Researcher: The target is a cytochrome c domain-containing protein from Pseudomonadota: MLASEPGAARLASLCLLMALAPFAGAQQPANAKLTQCFTCHGQDGLAKVPDAPNLAGQNESYVVKALQDYRSGARKHEVMSMMAKPLSDADIAQAAAYFSGIQIEVKKTR

The starting minibinder is: GKFVVRTTKGEEVVFDFEELVREYGLSERAARRVEFVLSVINGMEYSEEDMEEVEREIRELLQQ

Here is the predicted structure of the unmutated complex.
């Protein structure tokens, strides 16, 4: 059953490109789906676009529920509804743990 | 630029942003919105059913 699909061969070439990245350093690779979050929410959890919220330090259970709601359609957003669709429960848990785990500190101006 | 989304069966759907702007005559605001959405979904993988919904949403953006 299509075990030798040409797409698998092309994916091997893409993996070769990923192999070039390891020589770049001790980068702790995020889940591939997490990196998609960073475009809007930032790797540091500080939003890069006006209509995305900061997620740094956000309550873990809130992130889980928000992603579940976007995925099911109970909560709608032009972007997040599409982003959440392919997320597994494990992906949701991982994203929630990542962003809720970012430490934040209120800066005092005095 | 070109944005690529895949199905779980390995098929690719390519969105060429500059071509879409010209083809649909997008205003500057609409073009920025379309580019943003395409950049966000770039590299994502969807089931065939979900891909149909994604393509429908993109078409709606293009036709606003």
């Amino acid at each position: 059953m299509l075990a030798s699909e040409p797409g698998a061969a092309r994916l091997a070439s893409l993996c070769l490109l990923m192999a070039l990245a390891p020589f770049a350093g001790a980068q702790q690779p995020a889940n591939a789906k997490l990196t998609q979050c960073f475009t809007c929410h930032g790797q540091d959890g500080l939003a890069k676009v006006p209509d995305a919220p900061n997620l740094a330090g956000q309550n873990e259970s809130y992130v889980v529920k928000a992603l579940q709601d976007y995925r099911s359609g109970a909560r709608k957003h032009e972007v997040m509804s599409m982003m959440a669709k392919p997320l597994s429960d494990a992906d949701i848990a991982q994203a929630a743990a990542y962003f809720s785990g970012i430490q934040i500190e209120v800066k005092k101006t005095r | 630029g070109k944005f690529v989304v895949r199905t779980t069966k390995g098929e690719e759907v390519v969105f060429d942003f500059e071509e879409l702007v010209r083809e649909y005559g997008l205003s500057e605001r609409a073009a920025r919105r379309v580019e943003f959405v395409l950049s966000v979904i770039n590299g994502m993988e969807y089931s065939e059913e979900d891909m149909e919904e994604v393509e429908r949403e993109i078409r709606e953006l293009l036709q606003q």

Modeller: All structures and binding outcomes here are predictions from modelled complexes, not measurements.

Researcher: Is Tyr46Val in the binder likely to harm binding?

Modeller: Yes, it is predicted to be harmful. From a binder loop, Tyr46 hydrogen-bonds to the backbone of target Met82 and rests against Lys85 and Pro86. Valine has neither the hydroxyl nor the reach, which may explain why the variant has no reliable docking. The starting design remains the parent.

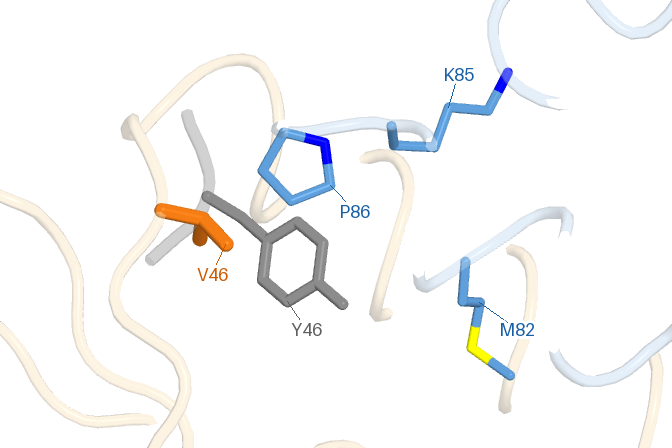
Tyr46Val beside target Met82, Lys85 and Pro86, with the old side chain gray, the new one orange and target residues blue. Each close-up shows one of several predicted models, with close polar atoms joined by dashes; the text goes by what most predictions agree on, which may be fewer bonds.

Researcher: How would you characterise the impact of Val40Ala/Met44Ala on the bound state?

Modeller: Its predicted stability is about the same, so the parent stays. Binder Val40 lies against target Val79 and Met83, and binder Met44 against Met83 and Pro86. The alanines only graze the target, suggesting that those contacts are dispensable.

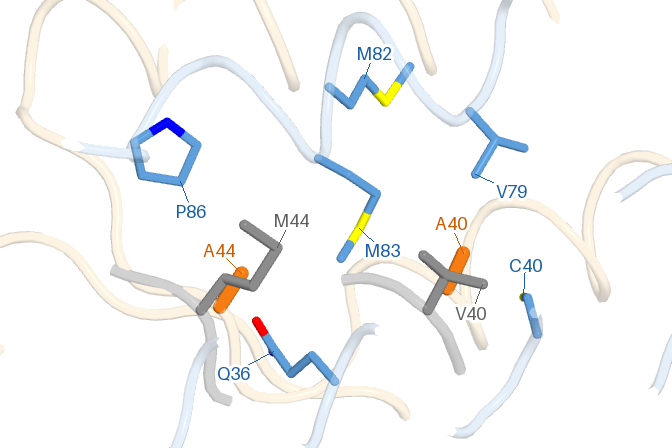
Val40Ala/Met44Ala near target Gln36, Val79, Met83 and Pro86.

Researcher: Is Val37Met/Val40Phe neutral for binding?

Modeller: No, it is predicted to be detrimental. These valines in the binder's second helix meet target Glu78, Val79 and Met83, and the variant cannot be placed with confidence. Larger side chains may crowd the interface, though neither substitution can be singled out.

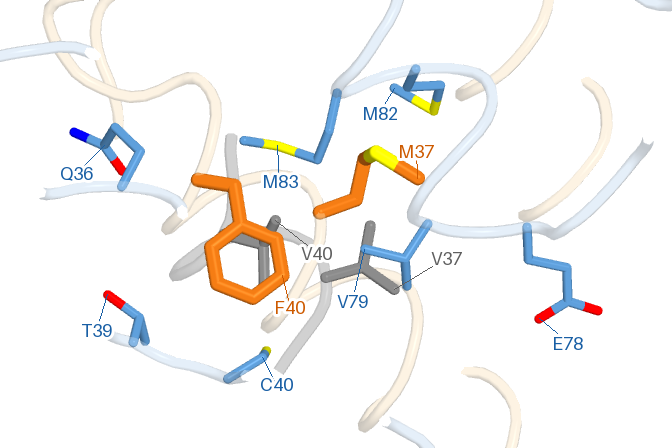
Val37Met/Val40Phe near target Glu78, Val79, Met82 and Met83.

Researcher: Suppose Val40Met goes in. What happens to binding?

Modeller: Predicted binding stays roughly put, and the parent is kept. Methionine retains target Val79 and trades Met83 for Thr39 and Cys40, while binder Tyr46 gains packing against target Met82. A flexible chain seems to fit without adding much.

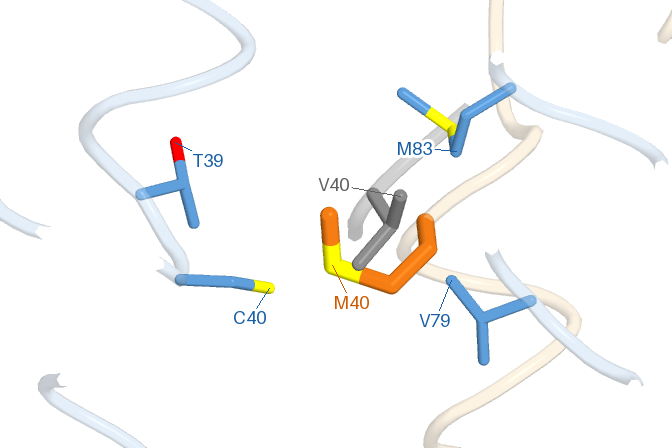
Val40Met with target Thr39, Cys40, Val79 and Met83.

Researcher: Rate Val37Thr/Glu57Met as a modification.

Modeller: Strongly beneficial, by prediction, and this becomes the parent. Binder position 37 shifts from target Glu78 to Met82, and binder Arg33 stops packing against Glu78. In the third helix, Glu57 only brushes target Met82, whereas Met57 settles against it and Ser81. Replacing a charge with a nonpolar chain plausibly suits that greasy methionine, but the gain belongs to the pair.

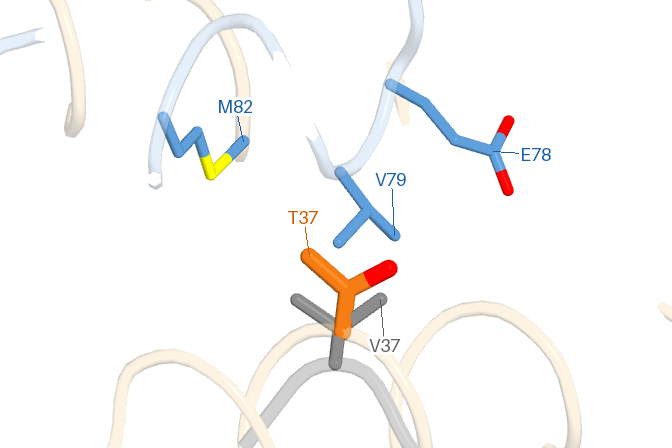
Val37Thr with target Glu78, Val79 and Met82.

Researcher: Is Tyr46Leu/Met57Leu likely to hurt?

Modeller: Yes, predicted binding is far weaker. Binder Leu57 still meets target Ser81 and Met82, and binder Leu61 gains contact with Glu78. Leu46, however, keeps only target Pro86, losing Lys85 and the hydrogen bond to Met82. That makes the missing tyrosine the likelier cause.

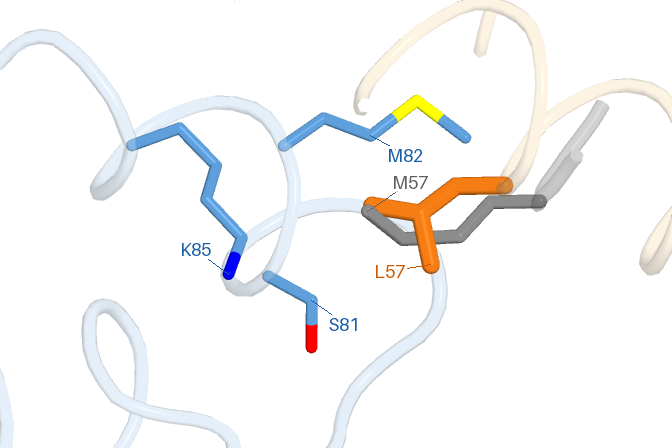
Met57Leu with target Ser81, Met82 and Lys85.

Researcher: How does Met44Val/Tyr46Val affect the bound state?

Modeller: The modelled complex is greatly destabilised, with no dependable binding arrangement. The parent's loop spans target Met82, Met83, Lys85 and Pro86, probably too much for short valines to cover. Tyr46Val is already unfavourable alone, though Met44Val may contribute.

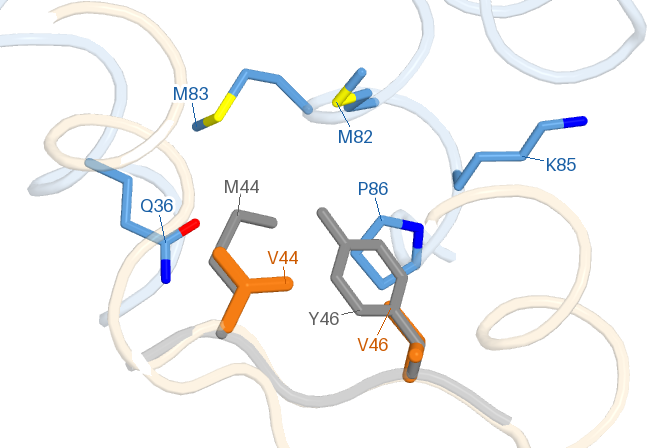
Met44Val/Tyr46Val laid onto the parent's pose, near target Met82, Met83, Lys85 and Pro86.

Researcher: Is Val40Trp/Glu53His a neutral change?

Modeller: No, it is predicted to be very detrimental, and its docking is uncertain. Glu53, in the binder's third helix, forms a salt bridge with target Lys85 that histidine cannot replace. Tryptophan may also be too bulky beside target Val79 and Met83. Either could be responsible.

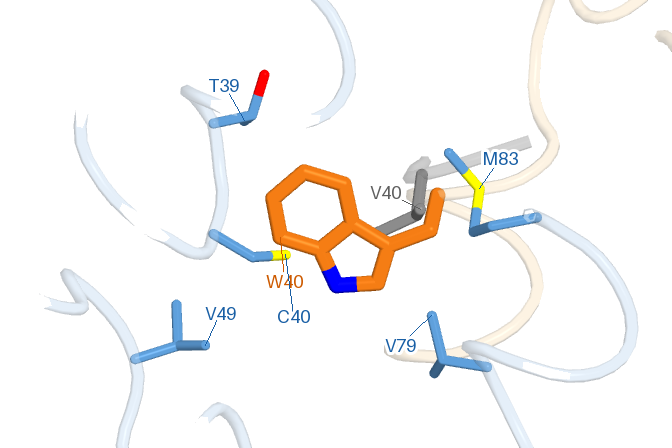
Val40Trp with target Thr39, Cys40, Val49, Val79 and Met83.

Researcher: What happens to binding with Val5Leu/Asp50Ala?

Modeller: Predicted binding increases, making this the parent. Position 5, on the binder's first strand, has no lasting target contact with either residue. Binder Asp50 lies against target Lys85, which alanine merely skims. The contacts don't explain the gain.

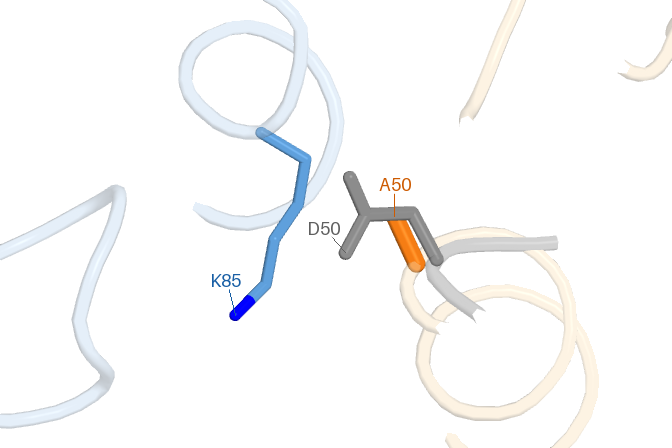
Asp50Ala beside target Lys85.

Researcher: How would you rate Ile41Lys?

Modeller: Very harmful, according to the prediction. Ile41, in the binder's second helix, presses against target Met82, and the lysine variant finds no convincing placement. Burying a charge against that nonpolar side chain is probably costly.

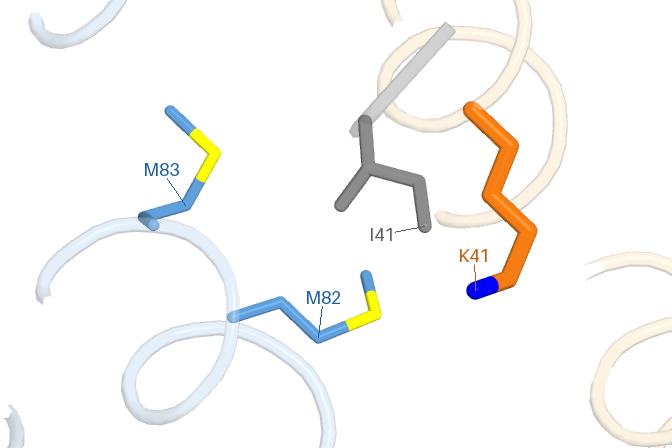
Ile41Lys with target Met82 and Met83.

Researcher: Is Phe36Met/Leu61Asn likely to be harmful?

Modeller: Yes, a large loss of binding is expected. Binder Phe36 covers target Val49 and Val79, while methionine reaches only Val49. Binder position 61 has just glancing contact before and after. Losing the ring's coverage may matter, as may putting asparagine, a poor helix former, in the third helix.

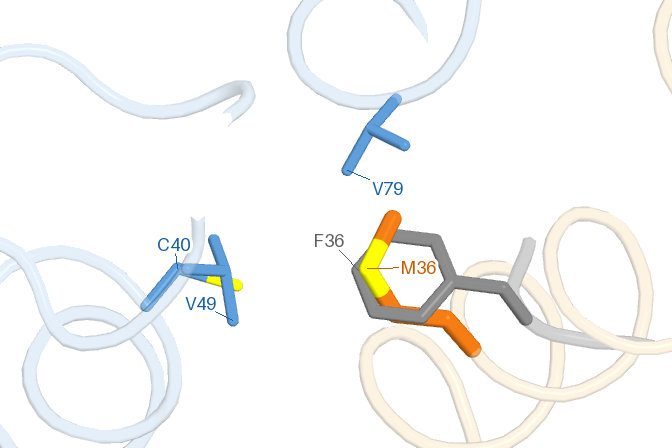
Phe36Met with target Cys40, Val49 and Val79.

Researcher: What is the impact of Glu35Arg/Met44Phe on the bound state?

Modeller: It is predicted to be destabilised. Binder position 35 has no persistent target contact either way, and Phe44 keeps target Met83 and Pro86 while adding Gln36. These contacts leave the decline unexplained.

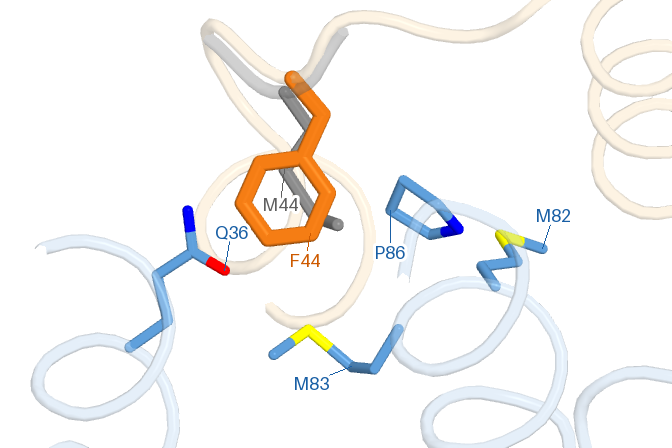
Met44Phe with target Gln36, Met82, Met83 and Pro86.

Researcher: Is Met57Trp neutral as far as binding goes?

Modeller: No, computed binding is much worse. In this parent, Met57 touches target Ser81, Met82 and Lys85. Tryptophan loses Lys85, and binder Glu53 also stops packing against it, although binder Phe36 picks up target Cys40. The rigid ring may disturb a fit that flexible methionine allows.

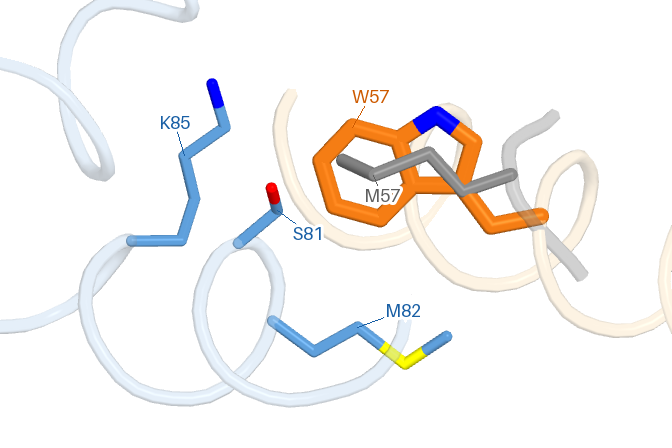
Met57Trp with target Ser81, Met82 and Lys85.

Researcher: If Thr37Lys is introduced, what happens?

Modeller: Predicted binding decreases. Lysine leaves target Met82 for Val79 and a salt bridge with Glu78. Meanwhile, binder Phe36, Glu53 and Ile58 lose their packing against target Val79, Lys85 and Met82, respectively. The new charge pair apparently cannot repay those losses.

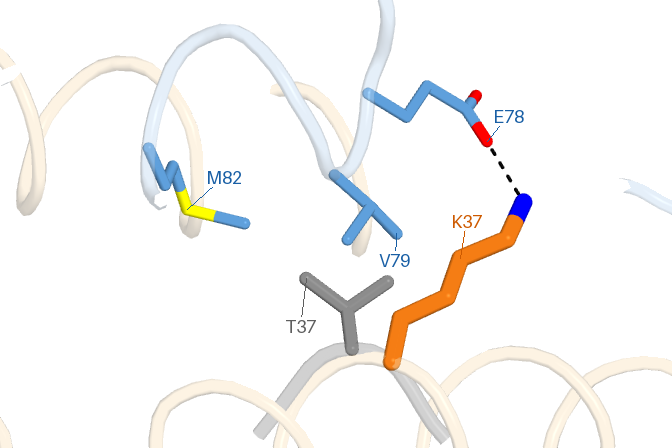
Thr37Lys with target Glu78, Val79 and Met82.

Researcher: Rate Ala30Leu for its effect on binding.

Modeller: Beneficial, the prediction says, and it is carried forward. Neither residue at this site in the binder's second helix makes sustained contact with the target. Leucine might firm up the binder's own fold, but that is conjecture.

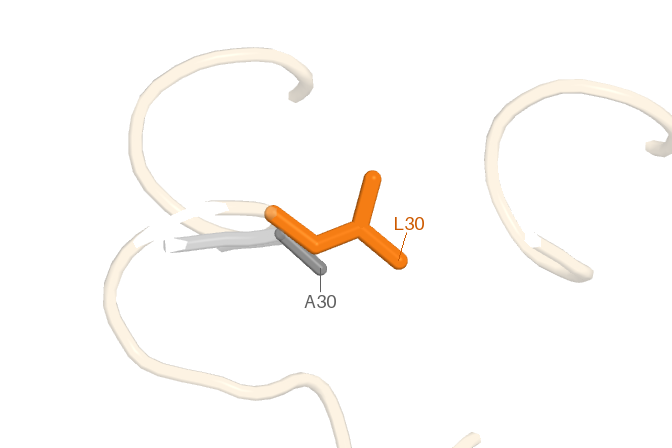
Ala30Leu, with no target residue close enough to be drawn.

Researcher: Is Ala50Arg/Glu53Lys likely to damage binding?

Modeller: Yes, severe damage is predicted, and no trustworthy complex emerges. The pair removes the binder's salt bridge to target Lys85 and puts positive charges near that lysine, so repulsion is a reasonable explanation.

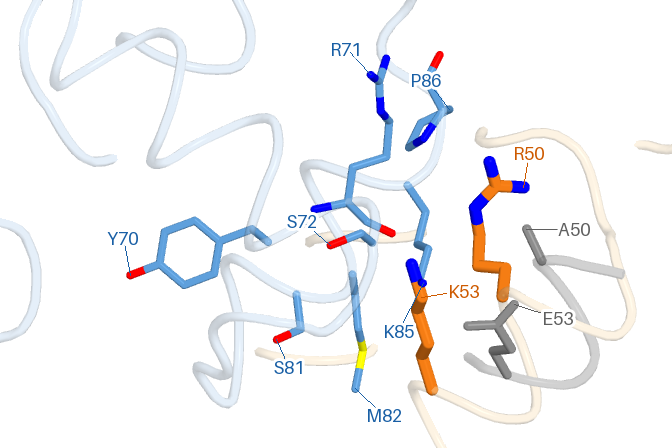
Ala50Arg/Glu53Lys laid onto the parent's pose, with target residues including Arg71, Met82 and Lys85.

Researcher: How would you characterise the bound state with Arg33Tyr/Met44Tyr?

Modeller: Greatly destabilised in the model. Binder Arg33 has a salt bridge to target Glu78 in this parent, which tyrosine exchanges for packing and a hydrogen bond. Binder Tyr44 and Gln64 add hydrogen bonds to target Gln36 and Glu78, respectively. The lost charge pair may outweigh these, or an aromatic ring may suit position 44 poorly.

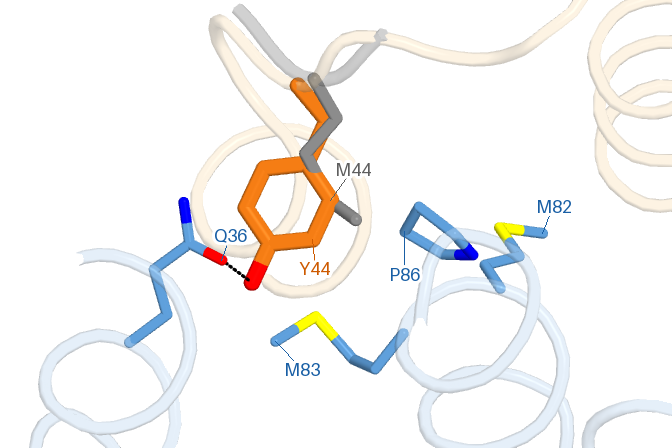
Met44Tyr with target Gln36, Met82, Met83 and Pro86.

Researcher: Is Ile41Trp a neutral substitution?

Modeller: No, it is expected to be highly detrimental. Binder Ile41 fits against target Met82, whereas the tryptophan variant has no well-defined docking. Since lysine also fares badly, the site seems to need both modest size and nonpolar character.

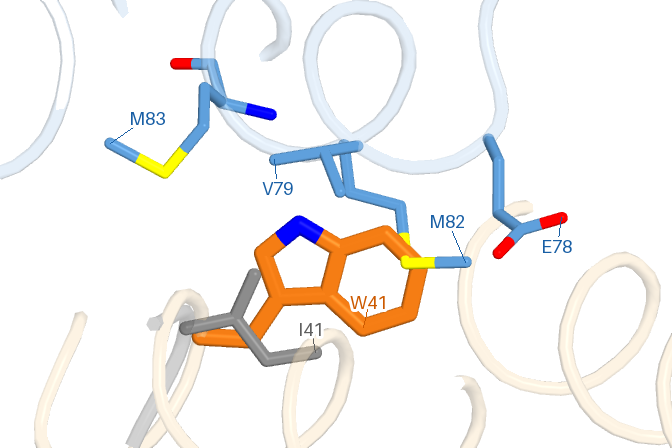
Ile41Trp laid onto the parent's pose, near target Glu78, Val79, Met82 and Met83.

Researcher: Which design ranks best overall?

Modeller: The one carrying Val5Leu/Ala30Leu/Val37Thr/Asp50Ala/Glu57Met, which has a confidently modelled interface and far better predicted binding than the start. Its sequence is: GKFVLRTTKGEEVVFDFEELVREYGLSERLARRVEFTLSVINGMEYSEEAMEEVERMIRELLQQ

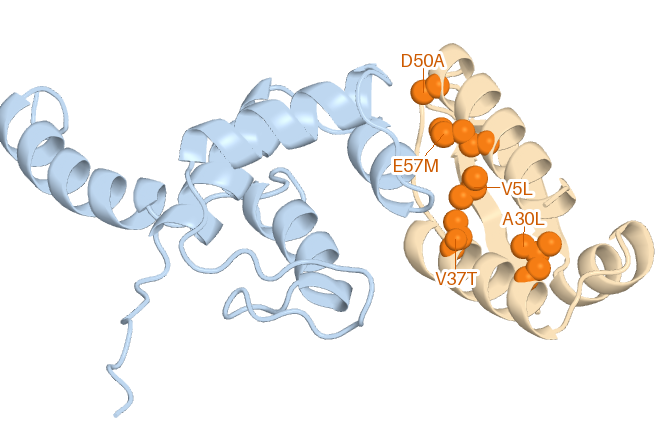
The final complex, with the target pale blue, the binder pale orange and side chains that differ from the start as orange spheres.

Researcher: What does this target want from a binder?

Modeller: The predictions favour uncharged, moderately sized side chains around target Met82, supplied by binder Thr37, Ile41, Val54, Met57 and Ile58. They also favour Tyr46, bonded to that methionine's backbone, and probably Phe36 across target Val49 and Val79. Complementary charges flank this patch, binder Glu53 with target Lys85 and binder Arg33 with target Glu78, though their support comes from paired substitutions. Away from the interface, leucine is preferred to alanine at binder position 30.

Binder positions 40 and 44 tolerate alanine, while every variant with an aromatic ring at either ranks lower, always alongside another substitution. The predictions argue against shortening Tyr46, tryptophan at 41 or 57, lysine at 37 or 41, and positive charges facing target Lys85.